Target, cytochrome c from Hyphomicrobiales: MVAVVAVWPMAVAQDMQHHHMHGPAAGAEQPQSGAAADPRDLVRLPAPMQEHMLANMRDHLAAVGEIVGNLADGKLDAAAKISEQRLGMTSLTQHDAAHLAPYMPQPMQDLGTSMHRAASRLAITIQDADVAPSVETMAAVNRGLSDTLSACNGCHAAYRIR

Starting binder, 79 residues: MTNKEILEENYERVIEIADELEELRDEAENDHRNGSIDDDEFEIILDQLDIAIRQVERNIRRLRRLIREEEEEEEEEAA

The binder lays two helices across a helical face of the target. The first runs along target residues Val135 to His156, while the second meets the stretch from Arg58 to Ala72. All structures and binding effects described here come from computation, and none has been measured.

## Mutant 1

Problem: Binder Asn3, in the first helix, has no steady contact with the target. Is the Asn3 to Ala mutant predicted to bind worse than the starting design?

Solution: No, they are comparable. The binder shifts, but Ala3 finds no lasting partner either. The starting design stays.

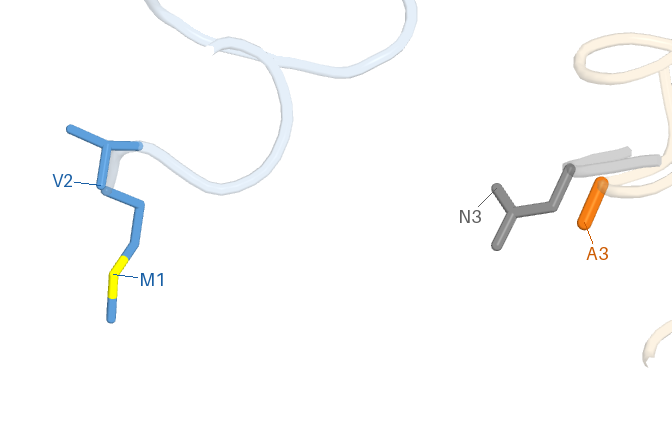
Asn3 to Ala near target Met1 and Val2, with the old side chain gray, the new one orange and target residues blue. These views use one predicted model apiece and draw its polar contacts as dashes; the text follows the consensus of the predictions, so the two can differ.

## Mutant 2

Problem: Leu21, also in the first helix, rests against target Leu149. Is predicted binding lost with Leu21 to Met?

Solution: No, it is preserved. Met21 keeps Leu149 and reaches target Val64, while binder Ala52 leaves target Val68. The hydrophobic gain and loss may cancel, and Leu21 stays.

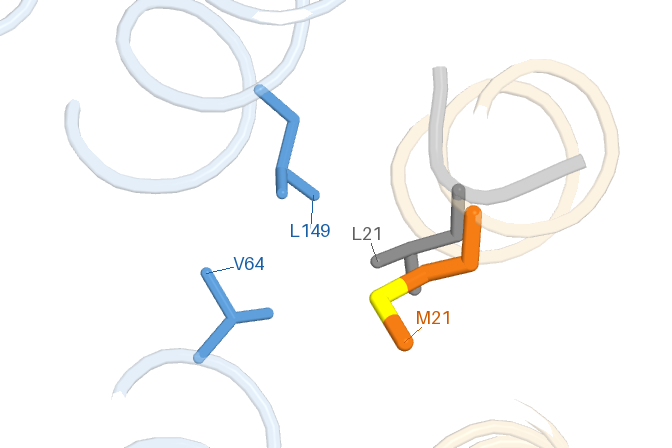
Leu21 to Met, with target Val64 and Leu149.

## Mutant 3

Problem: In the first helix, Asn10 touches target Ala139 and hydrogen-bonds to target Asn142, which Val14 also touches. Imagine Asn10 to Leu together with Val14 to Phe. How would predicted affinity compare?

Solution: It is lower, and the binder has no reliable placement. A lost hydrogen bond or crowding by the ring could be responsible.

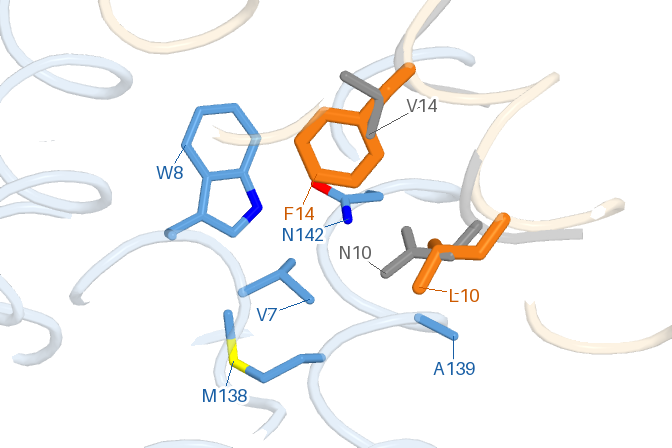
Asn10 to Leu and Val14 to Phe, laid onto the earlier pose near target Ala139 and Asn142.

## Mutant 4

Problem: Asn59, in the second helix, only grazes target Trp8. With Asn59 to Tyr, does the modelled binder become less sticky?

Solution: No, it becomes far stickier. The binder repositions, and Tyr59 lies against target Val68, Leu71, Ala72 and Asn142, hydrogen-bonding to the last. Binder Asp31 also gains a salt bridge to target Arg40. Tyrosine probably suits this spot because its ring covers a hydrophobic patch while its hydroxyl can reach a polar partner. This becomes the best design so far.

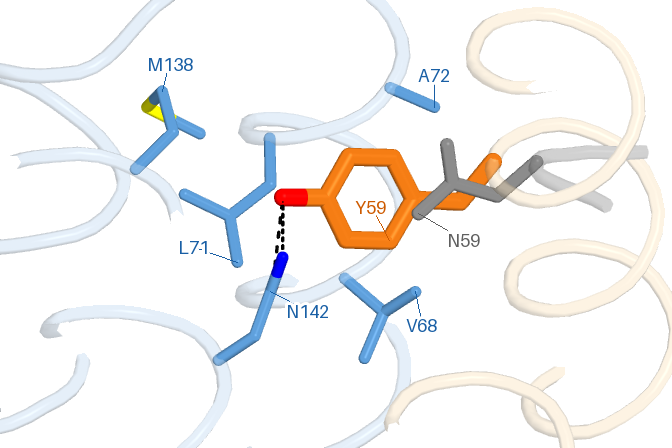
Asn59 to Tyr near target Val68, Leu71, Ala72 and Asn142, with the old binder laid onto the new pose.

## Mutant 5

Problem: Ile6, early in the first helix, sits against target Val135 and Glu136. Is the Ile6 to Arg mutant predicted to bind worse than the best design so far?

Solution: Yes, far worse. The binder moves, and Arg6 keeps only Val135, forming no salt bridge with Glu136. A flexible, charged side chain seems a poor cover for this patch.

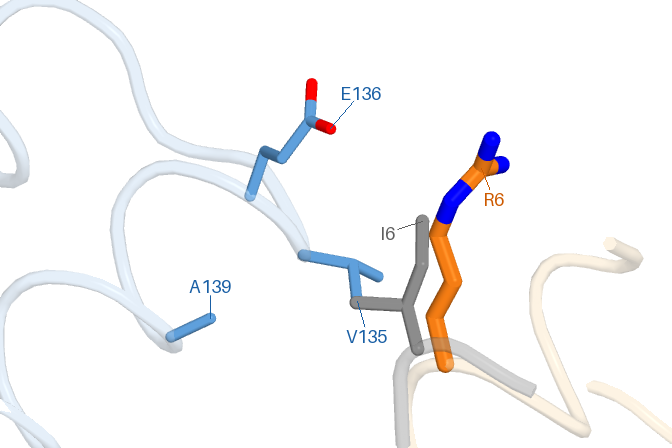
Ile6 to Arg, with target Val135, Glu136 and Ala139.

## Mutant 6

Problem: Asn3 now touches target Val135, and Tyr59 spans target Val68, Leu71, Ala72 and Asn142. Is predicted binding lost with Asn3 to Tyr plus Tyr59 to Leu?

Solution: Yes, it declines sharply. Tyr3 still meets Val135, but Leu59 retains only Ala72. Losing the ring and hydroxyl at 59 is the likelier cause, though neither replacement is tested alone.

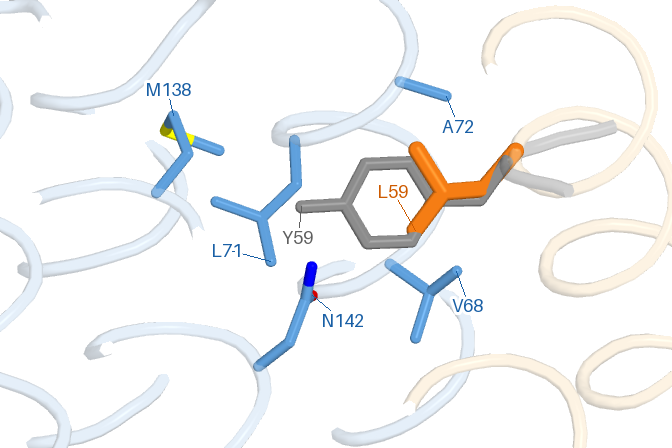
Tyr59 to Leu, with target Val68, Leu71, Ala72 and Asn142.

## Mutant 7

Problem: Asn10 lies against target Met138 and Ala139 and hydrogen-bonds to target Asn142. How would expected affinity change with Asn10 to Met?

Solution: It falls. Met10 touches all three, but now bonds to Asn142 through its backbone. Hydrophobic contact apparently cannot stand in for the side-chain amide.

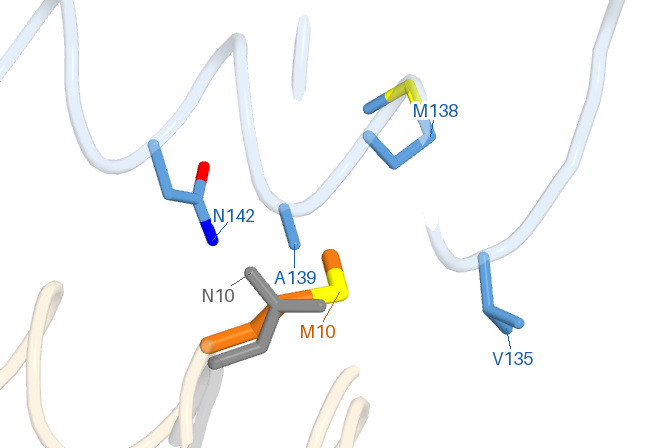
Asn10 to Met, with target Met138, Ala139 and Asn142.

## Mutant 8

Problem: Leu21 touches target Leu149, while Arg62, in the second helix, touches target Ala72 and hydrogen-bonds to the backbone of target Leu71. Do Leu21 to Glu and Arg62 to Tyr make the modelled binder less sticky?

Solution: Yes, much less, and its position becomes uncertain. Placing a charge against Leu149 could be costly, as could losing the arginine's bond.

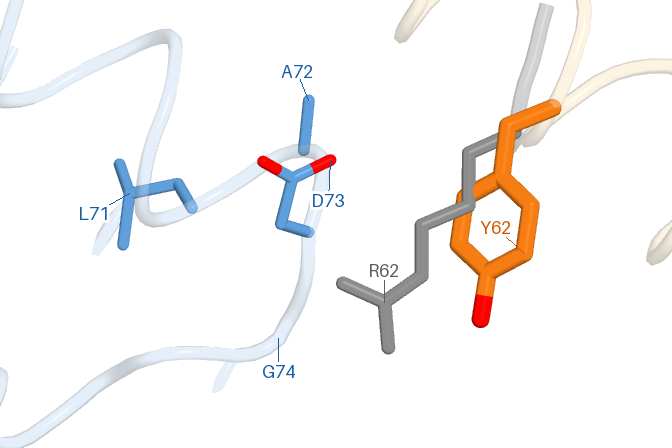
Arg62 to Tyr, laid onto the earlier pose near target Leu71, Ala72 and Asp73.

## Mutant 9

Problem: The binder's Arg58, in the second helix, touches target Ala72 and forms a salt bridge with target Asp73. Is the Arg58 to Lys mutant predicted to bind worse?

Solution: No, they are comparable. Lys58 keeps both interactions, suggesting that either long, positive side chain serves. Arg58 stays.

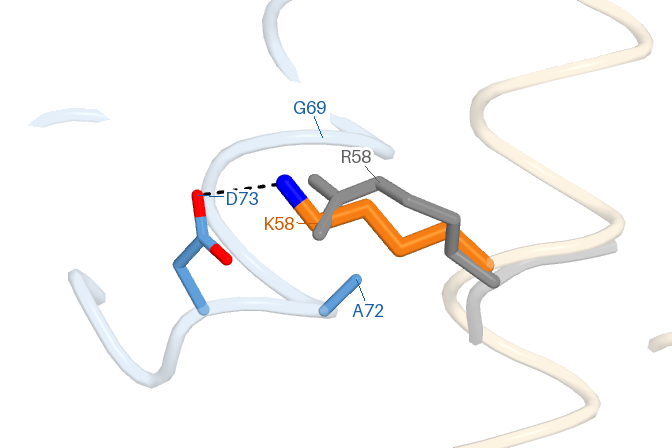
Binder Arg58 to Lys, with target Gly69, Ala72 and Asp73.

## Mutant 10

Problem: Asn10 bonds to target Asn142, and Gln55, in the second helix, lies over target Val68 and Gly69. Is predicted binding lost with Asn10 to His plus Gln55 to Tyr?

Solution: Yes, it drops steeply, with no dependable binding arrangement. Either ring may be too bulky for the space its amide occupied.

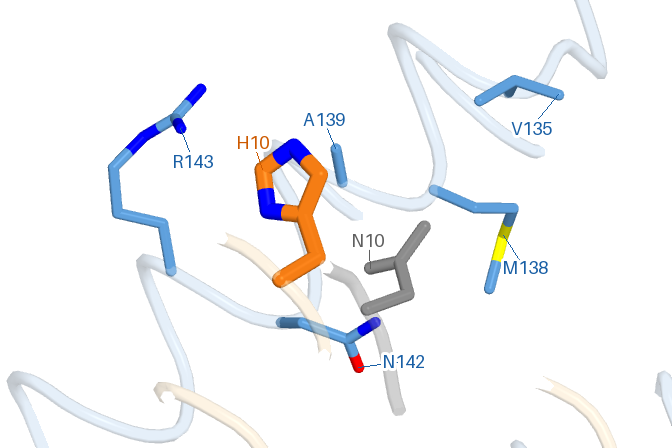
Asn10 to His, with target Met138, Ala139 and Asn142.

## Mutant 11

Problem: Ile6 covers target Val135 and Glu136. Imagine a binder differing only by Ile6 to Phe. How would its computed affinity compare?

Solution: It is roughly unchanged. Phe6 covers the same pair. Taken with the arginine result, this suggests that hydrophobic character matters more here than exact shape. Ile6 stays.

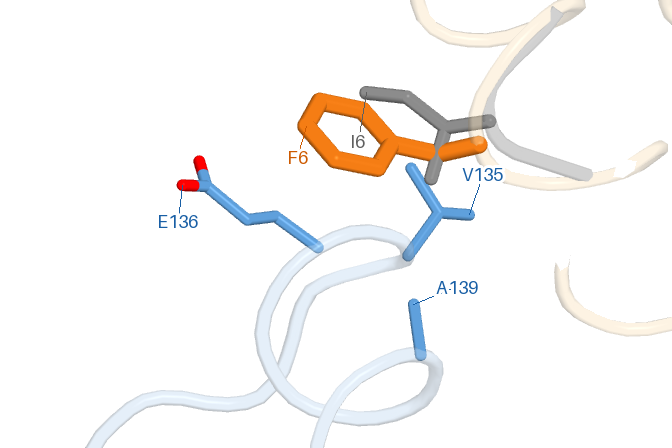
Ile6 to Phe near target Val135 and Glu136, with the old binder laid onto the new pose.

## Mutant 12

Problem: Glu20, in the first helix, touches target Leu149 and hydrogen-bonds to target Ser150 and, through its backbone, Asn153. Tyr59 spans target Val68, Leu71, Ala72 and Asn142. Do Glu20 to Leu and Tyr59 to Trp make the modelled binder less sticky?

Solution: Yes, far less. Leu20 touches more of the target but cannot bond to Ser150, and Trp59 loses Val68 and Asn142. Both give up a hydrogen bond, so either may contribute.

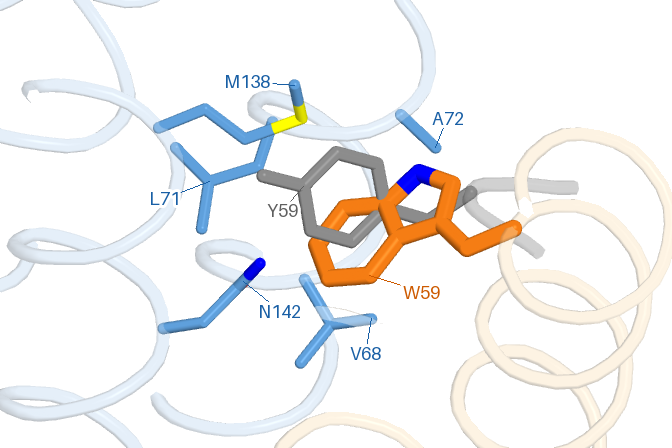
Tyr59 to Trp, with target Val68, Leu71, Ala72 and Asn142.

## Mutant 13

Problem: Asn10 bonds to target Asn142, and Glu41, in the second helix, forms a salt bridge with target Arg58. Is the mutant with Asn10 to Glu and Glu41 to Val predicted to bind worse?

Solution: Yes, far worse, and no convincing complex emerges. Glu10 may bury a charge, while Val41 cannot form the salt bridge. Their effects cannot be separated.

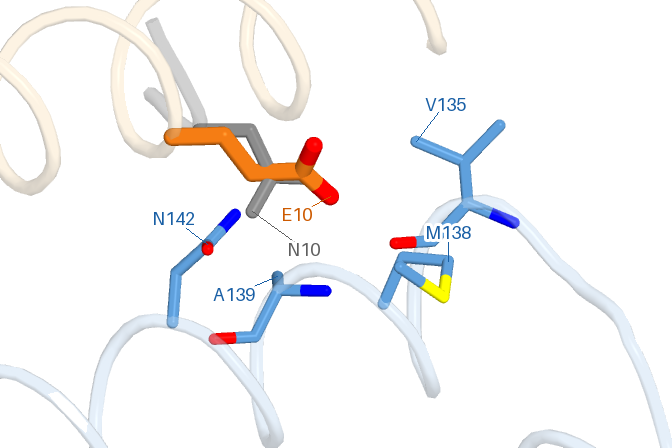
Asn10 to Glu, with target Met138, Ala139 and Asn142.

## Mutant 14

Problem: Glu20 touches target Leu149 and bonds to target Ser150 and Asn153. Is predicted binding lost with Glu20 to Gln?

Solution: No, it is gained. Gln20 keeps those partners and adds hydrogen bonds to the side chain and backbone of target Ser146. Unlike a carboxylate, its amide can donate as well as accept, which probably suits these serines. This becomes the best design so far.

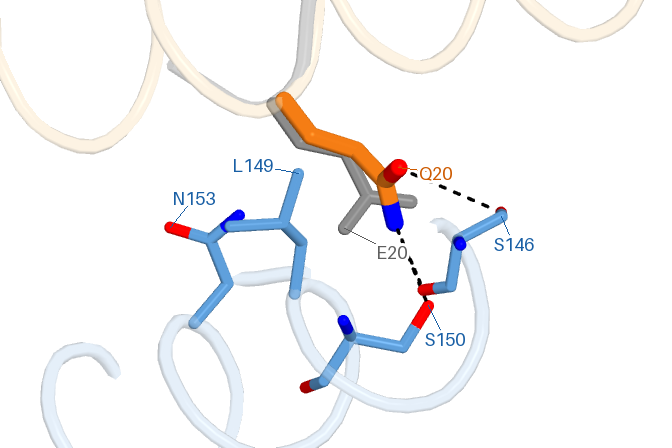
Glu20 to Gln, with target Ser146, Leu149, Ser150 and Asn153.

## Mutant 15

Problem: Glu16, in the first helix, just brushes target Ser146, and Ile45, in the second, skims target Arg58 and Leu61. How would expected affinity compare with Glu16 to Ser plus Ile45 to Tyr?

Solution: It is about the same. Ser16 has no lasting contact, and Tyr45 settles against Leu61. Both positions may be peripheral, or the effects may offset. Neither replacement is kept.

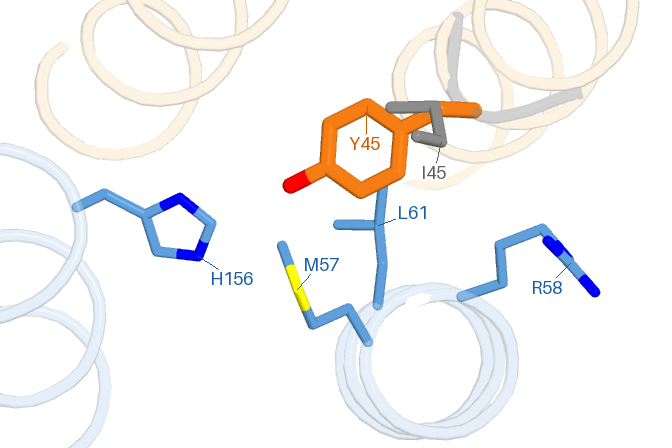
Ile45 to Tyr near target Arg58 and Leu61, with the old binder laid onto the new pose.

## Mutant 16

Problem: Ser36, in the loop between the helices, hydrogen-bonds to target Gln50 through its own backbone and also bonds to the backbone of target Ile161. Val56, in the second helix, touches target Val68. Do Ser36 to Asp and Val56 to Ala make the modelled binder less sticky?

Solution: No, it becomes stickier. Asp36 keeps Gln50 and forms salt bridges with target Arg160 and Arg162, while Ala56 hardly reaches Val68 and Tyr59 loses it. Charge pairing is a plausible explanation, although neither replacement is isolated. Both are kept.

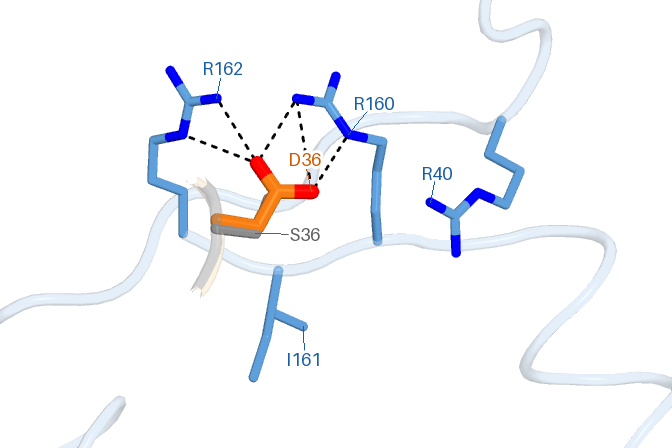
Ser36 to Asp, with target Arg160, Ile161 and Arg162.

## What the target wants

The best design overall carries Glu20 to Gln, Ser36 to Asp, Val56 to Ala and Asn59 to Tyr, and is predicted to bind far better than the start.

Final binder: MTNKEILEENYERVIEIADQLEELRDEAENDHRNGDIDDDEFEIILDQLDIAIRQAERYIRRLRRLIREEEEEEEEEAA

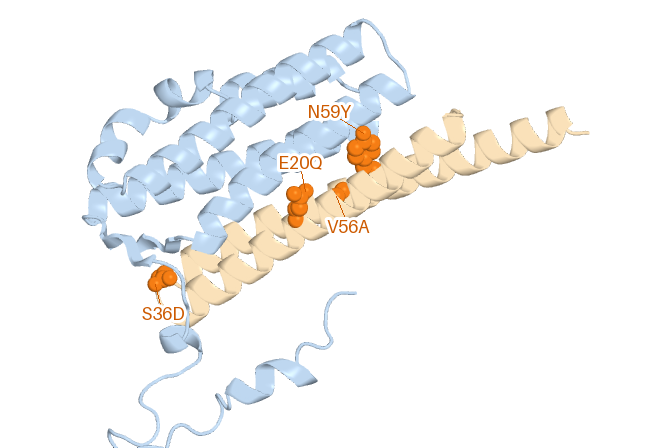
The final complex, with the target pale blue, the binder pale orange and side chains that differ from the start as orange spheres.

The predictions favor tyrosine at binder position 59, lying over target Leu71 and Ala72 and bonding to Asn142. They also favor amides along the first helix: Asn10 for target Asn142, and Gln20 for target Ser146 and Ser150. Hydrophobic side chains fit at 6 (Ile or Phe) against target Val135, and at 21 (Leu or Met) beside Ile17 against target Leu149.

Complementary charges surround this core, though their individual worth is less certain. Binder Glu27 and Asp31 meet target Arg40, Asp36 meets target Arg160 and Arg162, and Glu41 meets target Arg58. Arg or Lys at binder position 58 pairs with target Asp73.

The predictions argue against arginine at 6 and methionine at 10. Every other mutant that removes Asn10 or Tyr59 also fares worse, though each carries a second replacement, so both residues are best kept.